The target was a DUF3939 domain-containing protein from Bacillaceae.

Target sequence: MFWSKRKKKKKQYPFIDVTIQDVRNAVITFSDRLSKGVFTTILVNEDNSIDFEQLAHIIGGIPTKNFYMSKETFDIFEEEEKEIPATLDSVQRAVDGYVKQFKQPPIITFDPNFRVNYHVLMQEGFLDFRPDIPLYIHKDGMITHIKPSK

Starting nanobody, numbered sequentially along the chain: EVQLVESGGGLVQAGGSLRLFCAASGFTVSDYNMSWLRQAPGKRREWVALINVWGFTDYADSVKDRFTISRDNAKNTVSLQMNSLKPEDTAIYFCARGDPSRSYRLPNNAEYWGQGTQVTVSS

In silico complex, binder last:
Amino acid sequence: MFWSKRKKKKKQYPFIDVTIQDVRNAVITFSDRLSKGVFTTILVNEDNSIDFEQLAHIIGGIPTKNFYMSKETFDIFEEEEKEIPATLDSVQRAVDGYVKQFKQPPIITFDPNFRVNYHVLMQEGFLDFRPDIPLYIHKDGMITHIKPSK
Amino acid sequence: EVQLVESGGGLVQAGGSLRLFCAASGFTVSDYNMSWLRQAPGKRREWVALINVWGFTDYADSVKDRFTISRDNAKNTVSLQMNSLKPEDTAIYFCARGDPSRSYRLPNNAEYWGQGTQVTVSS
């Protein structure tokens, strides 16, 4: 018996609980499968939320919680921290511009934690707002919201 | 147009040395973080070394103290000196613009990289 050719139905995925590490692993798997020249930022919506329709076939479902990702650092956040990735994106671009021009990182002078100096970034025109959280700069120029140990 | 061309690969016995070169065109290497990546057969691409805009260098633990990244601004090149080579260093080596070290699990996010140069280390 010939079964129906009624169109392809959109594949339905169950709603599932996942950890932030599950989301990180799915993003890594997705990135490994991308064609050369296609960036993982295609997963990131305008509000920094992750587009789980593109990840559902990897995770096996649609997460019941929202997750958010920085386009510049690829750090992933839960709902409670959803404002951080947009700040990371703005500040990382400002830091990159500053470093390209001045050949040194915009760190608060003598700060043992290497905090980003928002004042010099704003004074030099790389950043047009003052972030309300501290951010830190690694020796390689990548920023983080995680205070360094030591 | 941005281009990166790797060279200097080859066949070498364990314990030997090679020097890889990356010729860059379309941009000034000293204005960007530059990295070496590598990919062994059947494995994911991994980060190897970084030199940033102000000259800081960093290395994957597996190559630390054996590999040295450097930059020649006059020739607009980046190089990787590889000493004490081991069979597990066998891979295609890529020069990349940008710093994939934080995102080394996301190798397709390097902004530019070339065709790579093959390094084969025999036992």

All structures and binding effects described here were predicted by computation, not measured.

## Round 1: V53L/Y104R

In the nanobody, CDR2 Val53 lay against target Val99 and Lys103, while CDR3 Tyr104 had no steady partner. The pair of swaps was predicted to strengthen binding and gave the new working design. Leu53 also reached target Lys100, and Arg104 formed a salt bridge with target Asp140. Either the longer aliphatic side chain or the complementary charge could have helped.

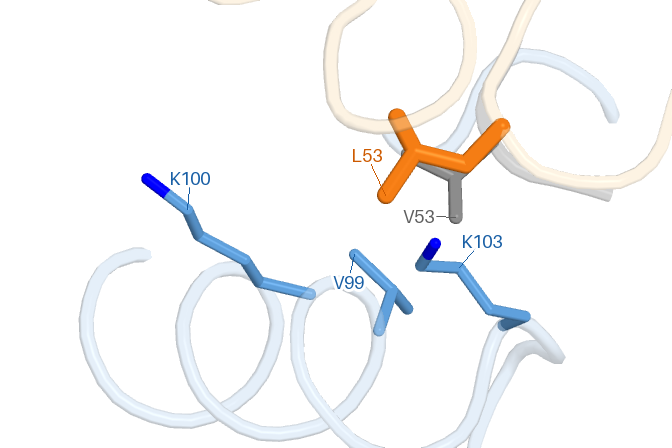
V53L beside target Val99, Lys100 and Lys103, with the old side chain gray, the new one orange and target residues blue. These views use one predicted model apiece and draw its polar contacts as dashes; only those that persist from model to model count as bonds in the text.

## Round 2: F56W/S101P

CDR2 Phe56 rested on target Lys139 and Asp140; CDR3 Ser101 touched target Met142 and hydrogen-bonded to the Glu72 backbone. The variant ranked worse and was dropped. Trp56 exchanged target Asp140 for Phe114, and Pro101 only grazed the surface. The larger ring may have seated the loops less well.

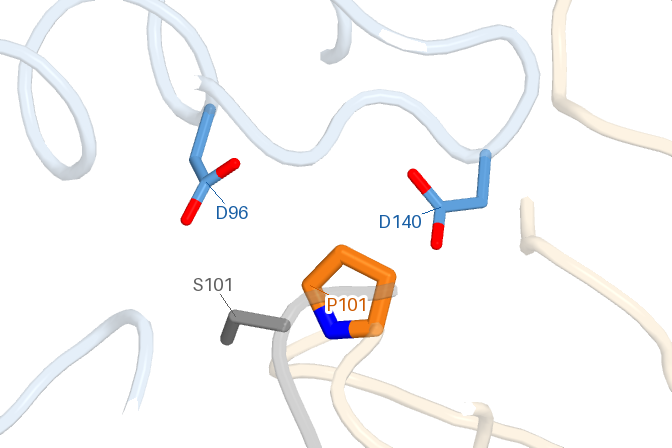
S101P near target Asp96 and Asp140, with the old binder laid onto the new pose.

## Round 3: N52T/S101P

CDR2 Asn52 hydrogen-bonded to the backbone of target Lys139, and Ser101 to that of target Glu72. The modelled interaction got much stronger, and both swaps entered the working design. Thr52 sat against target Asp140, and Pro101 against target Glu72, Thr73 and Met142. Proline may have stiffened CDR3 in a well-fitting shape, but given round 2, any benefit apparently depended on the accompanying swap.

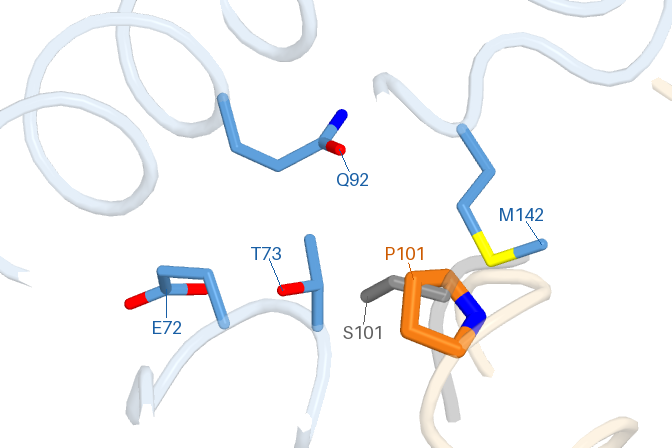
S101P among target Glu72, Thr73, Gln92 and Met142.

## Round 4: L53F/R105Q

Leu53 contacted target Val99, Lys100 and Lys103, while CDR3 Arg105 formed a salt bridge with target Asp75 and a hydrogen bond to the Thr73 backbone. By the model, the variant was far less likely to bind, and it was discarded. Phe53 kept the same partners, but Gln105 merely brushed target Ile28, suggesting that losing arginine's polar contacts was costly.

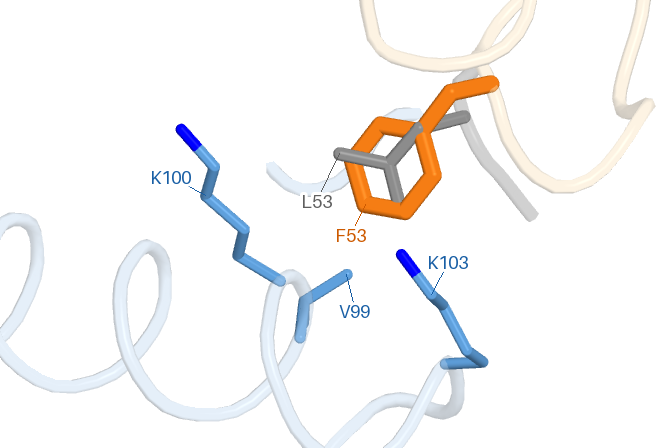
L53F beside target Val99, Lys100 and Lys103.

## Round 5: R105N/L106W

Arg105 engaged target Thr73 and Asp75, and its neighbor Leu106 nestled among target Ile28, Ser31, Thr40 and Phe74. These swaps were predicted to be harmful and were not kept. Trp106 covered a similar patch, trading target Thr40 for Val27. Asn105 had no lasting contact, probably because a short, neutral side chain could not replace arginine's reach and charge.

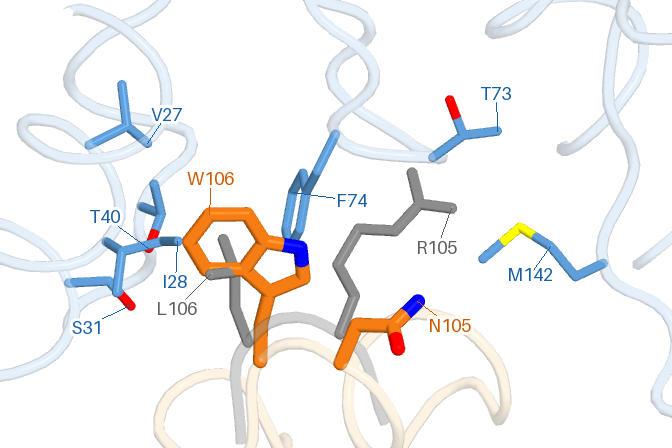
R105N/L106W near target Val27, Ile28, Ser31, Thr73 and Phe74.

## Round 6: P101G/N109F

Pro101 touched target Glu72, Thr73 and Met142. CDR3 Asn109 hydrogen-bonded to target Ser31 and Thr40 and lay against Phe39 and Phe74. The variant ranked far worse, leaving the working design unchanged. Gly101 made only glancing contact, and Phe109 retained just target Phe39. Glycine may have loosened the loop, and a phenyl ring could not supply the amide's hydrogen bonds.

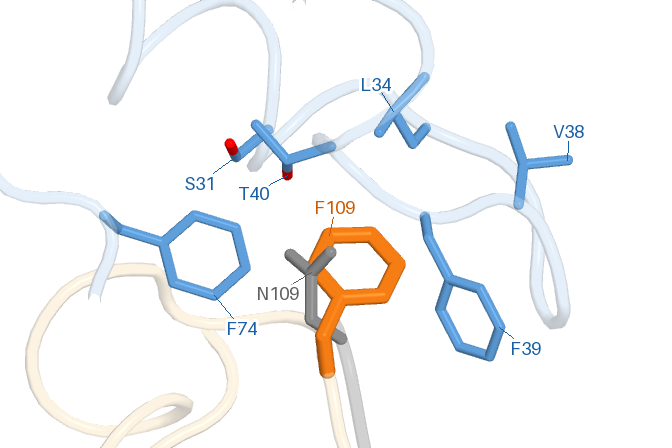
N109F among target Ser31, Phe39, Thr40 and Phe74.

## Round 7: R105F/L106V

Arg105 paired with target Asp75, and Leu106 spanned the patch between target Ile28 and Phe74. The modelled interaction became much weaker, and neither swap was retained. Phe105 skimmed target Ile28, while Val106 reached only target Phe74. The lost salt bridge and reduced hydrophobic coverage plausibly both contributed.

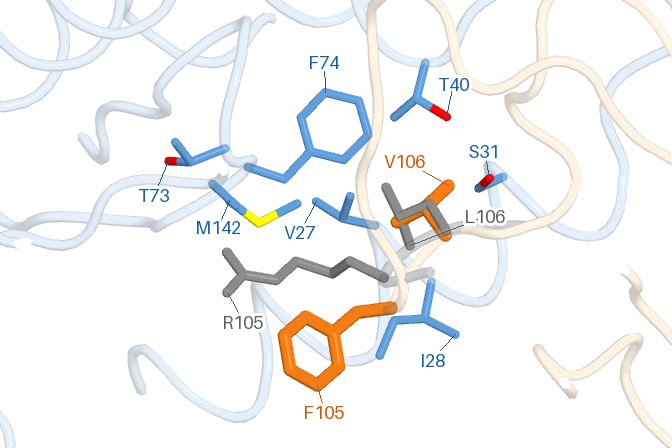
R105F/L106V near target Ile28, Ser31, Thr40, Thr73 and Phe74.

## Round 8: W54R/P100R

CDR2 Trp54 lay across target Val99, Lys103, Pro105, Asp140 and Gly141, and CDR3 Pro100 met target Asp140. The swaps were predicted to weaken binding greatly and were rejected. The variant could not be placed reliably on the target, so no new contacts explained the result. One possibility was that a positive charge suited the site beside target Lys103 poorly.

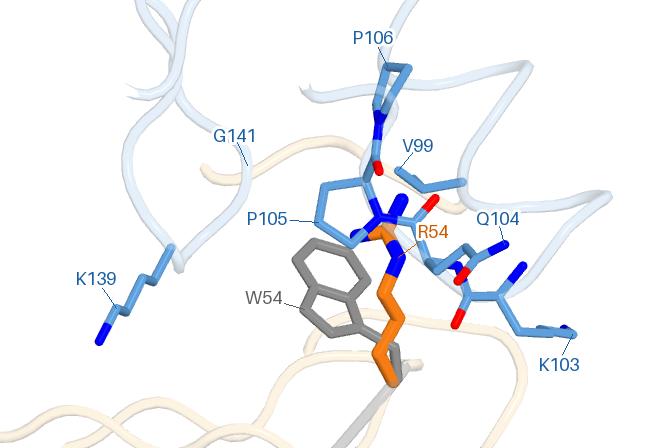
W54R near target Val99, Lys103, Pro105 and Gly141, with the variant laid onto the earlier design's pose.

## Round 9: F56T/R102K

Phe56 covered target Lys139 and Asp140, and CDR3 Arg102 leaned on target Phe74. The model made this variant less likely to bind, so it was set aside. Thr56 kept only target Lys139, although salt bridges appeared from Lys102 to target Glu72 and from binder Asp58 to target Lys139. The new charge pairs perhaps could not offset the missing aromatic ring.

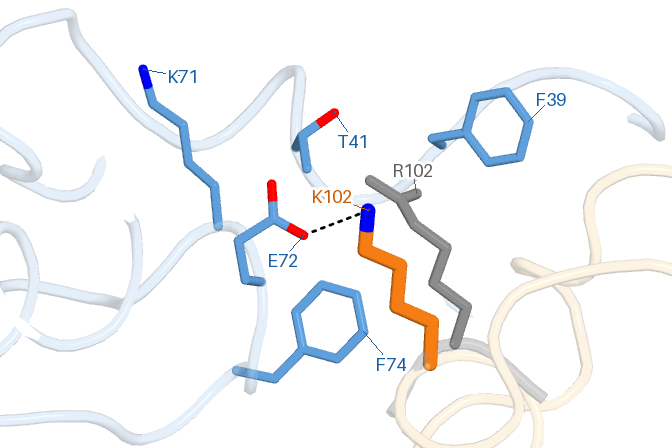
R102K near target Lys71, Glu72 and Phe74.

## Round 10: F56W/N109Y

Phe56 adjoined target Lys139 and Asp140, while Asn109 hydrogen-bonded to target Ser31 and Thr40. This combination ranked far worse and was dropped. Trp56 left target Asp140 and gained Pro105 and Ile107. Tyr109 stayed against target Phe39 and Phe74 without the hydrogen bonds, whose loss may explain why the setback exceeded that of round 2, which also included F56W.

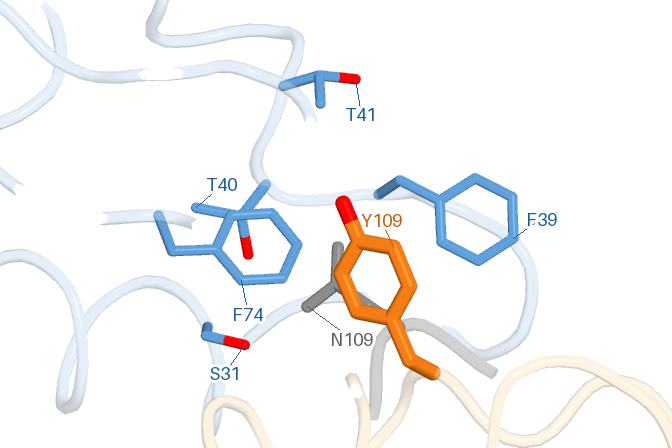
N109Y among target Ser31, Phe39, Thr40 and Phe74.

## Round 11: Y32R/F56Y

CDR1 Tyr32 lightly touched target Lys100, and Phe56 sat on target Lys139 and Asp140. The modelled interaction got weaker, and the working design stood. Tyr56 preserved both contacts, whereas Arg32 brought a positive charge close to target Lys100. Repulsion was a likely cause, though a cost from the added hydroxyl could not be excluded.

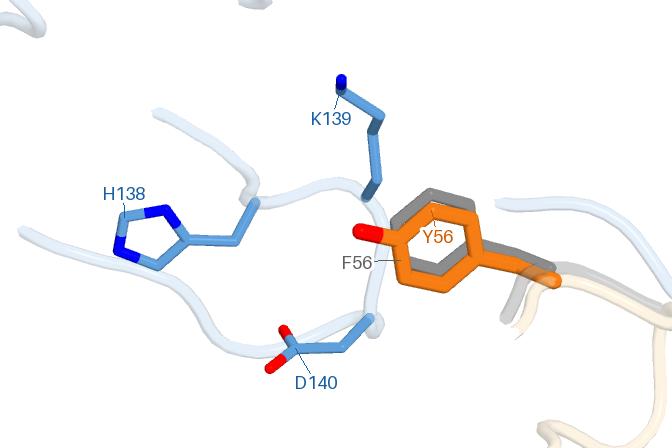
F56Y beside target His138, Lys139 and Asp140.

## Round 12: R105K/N109Y

Arg105 made polar contacts with target Thr73 and Asp75, as Asn109 did with target Ser31 and Thr40. Predicted to be very harmful, the swaps were not adopted. Lys105 reproduced arginine's contacts, but Tyr109 touched only target Phe74, and binder Asn108 lost its hydrogen bond to target Asp32. This pointed to position 109 as the likelier source of harm.

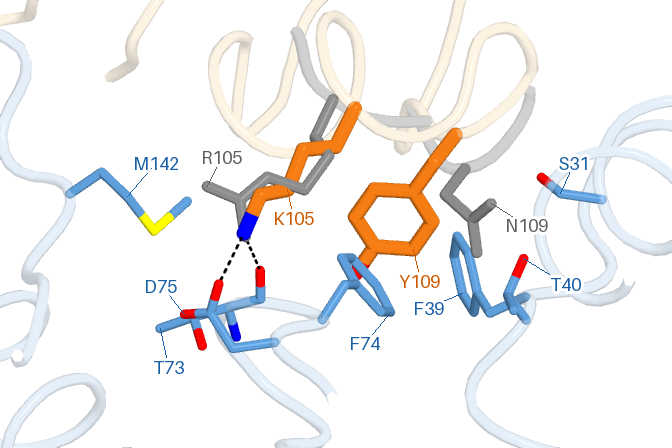
R105K/N109Y near target Ser31, Thr40, Thr73, Phe74 and Asp75.

## Round 13: R102H/N109M

Arg102 contacted target Phe74, and Asn109 bridged target Ser31 and Thr40. The variant was much less likely to bind, by the model, and was discarded. His102 still met target Phe74, while Met109 touched target Phe39 and Thr40 without hydrogen bonding. Even a flexible replacement thus seemed unable to stand in for the polar amide.

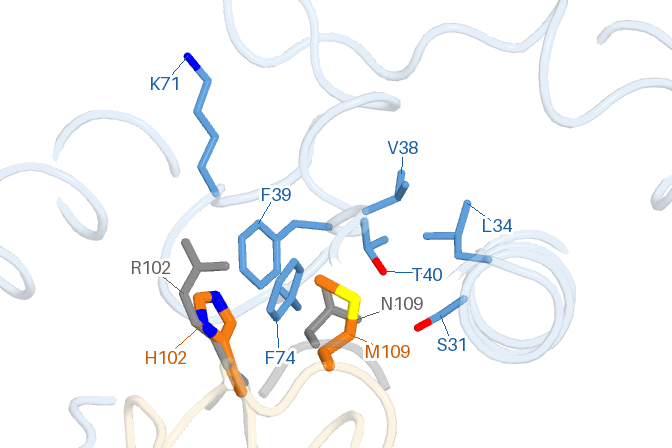
R102H/N109M near target Ser31, Phe39, Thr40 and Phe74.

## Round 14: P100G/R104W

Pro100 and Arg104 both engaged target Asp140, through packing and a salt bridge respectively. Replacing them was predicted to weaken binding sharply, so both stayed. Gly100 had no steady partner, and Trp104 lay against target Asp140 and Met142. Aromatic contact was probably a poor substitute for charge pairing, and glycine may have added unfavorable flexibility.

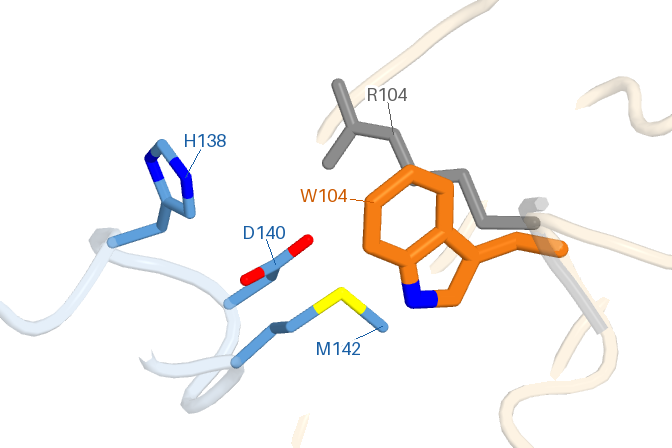
R104W beside target His138, Asp140 and Met142.

## Round 15: W54I/N108H

Trp54 covered the surface around target Val99, Pro105 and Gly141, and CDR3 Asn108 hydrogen-bonded to the backbone of target Ser31 and Asp32. The result ranked far worse and was not carried forward. Ile54 retained only target Lys103, and His108 just grazed target Ser31 and Val38. Isoleucine apparently lacked the indole's breadth, and histidine the amide's geometry.

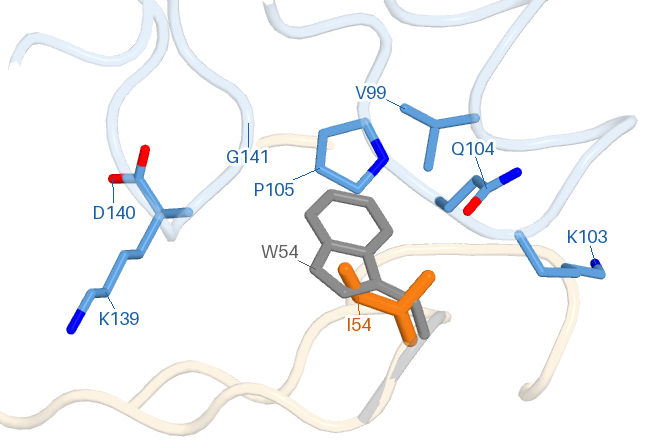
W54I near target Val99, Lys103, Pro105 and Gly141.

## Round 16: T52A/F56D

Thr52 and Phe56 both rested on target Asp140, with Phe56 also touching target Lys139. The modelled interaction became far weaker, and the swaps were dropped. Ala52 and Asp56 each made only faint contact with target Lys139. The smaller side chains likely gave up useful packing, and the added negative charge may have been unwelcome near target Asp140.

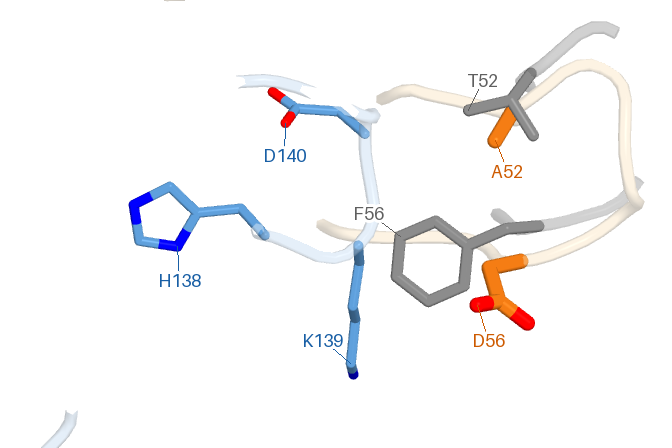
T52A/F56D beside target His138, Lys139 and Asp140.

## Round 17: L53V/W54Q

Leu53 and Trp54 shared target Val99 and Lys103, with Leu53 extending to target Lys100. The pair was predicted to be strongly harmful and was rejected. Val53 lost that extra reach, and Gln54 only skimmed the tryptophan's site. As in round 15, removing the broad ring was a plausible cause, although it was not tested alone.

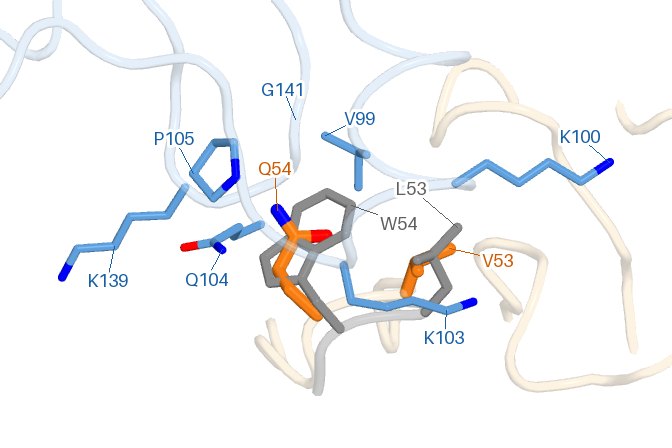
L53V/W54Q near target Val99, Lys100, Lys103 and Pro105.

## Round 18: D58N/R102V

CDR2 Asp58 made marginal contact with target His138, and Arg102 lay on target Phe74. The variant ranked far worse, and the working design was retained. No reliable binding arrangement emerged, and the modest original contacts did not explain so large a change.

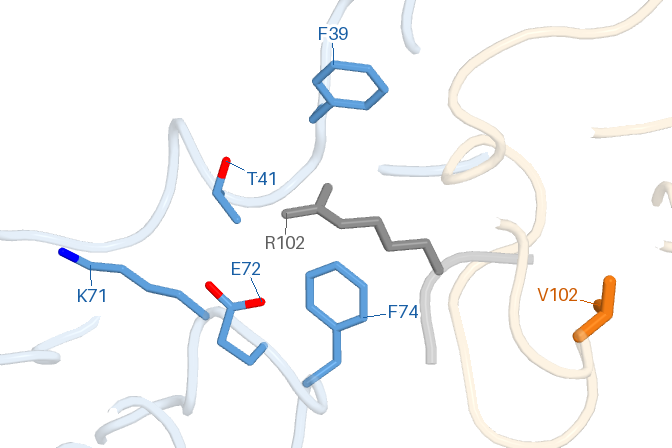
R102V near target Lys71, Glu72 and Phe74, with the variant laid onto the earlier design's pose.

## The resulting design

The best design came from round 3 and carried N52T/V53L/S101P/Y104R. It ranked far better than the starting nanobody, and its interface was predicted with confidence.

Final sequence: EVQLVESGGGLVQAGGSLRLFCAASGFTVSDYNMSWLRQAPGKRREWVALITLWGFTDYADSVKDRFTISRDNAKNTVSLQMNSLKPEDTAIYFCARGDPPRSRRLPNNAEYWGQGTQVTVSS

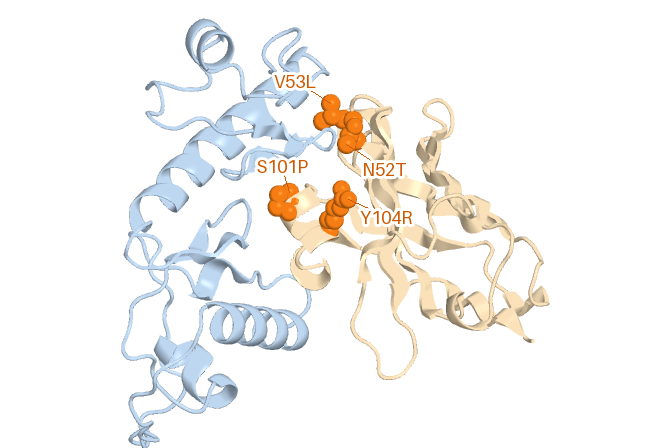
The whole final complex, with the target pale blue, the binder pale orange and side chains that differ from the start as orange spheres.

## What the predictions favored

Because swaps always came in pairs, the preferences of single positions remained inferences. In CDR2, the predictions favored aliphatic Leu53 and broad, aromatic Trp54 against target Val99 and Lys103, with Thr52 and Phe56 on the target's Lys139–Asp140 loop. Every variant that replaced Trp54 or Phe56 ranked worse, even with another aromatic at position 56.

In CDR3, they favored long, positive side chains at 104 and 105, facing target Asp140 and Asp75 respectively, and prolines at 100 and 101. Arg102 and Leu106 supplied packing against target Phe74. Small amides at 108 and 109 provided hydrogen bonds to target Ser31, Asp32 and Thr40.

The changes to avoid, by the model, were bulky or hydrophobic replacements for those asparagines, neutral residues at 104 or 105, glycine in place of the prolines, smaller side chains at the main packing sites, and a positive charge at binder position 32 beside target Lys100.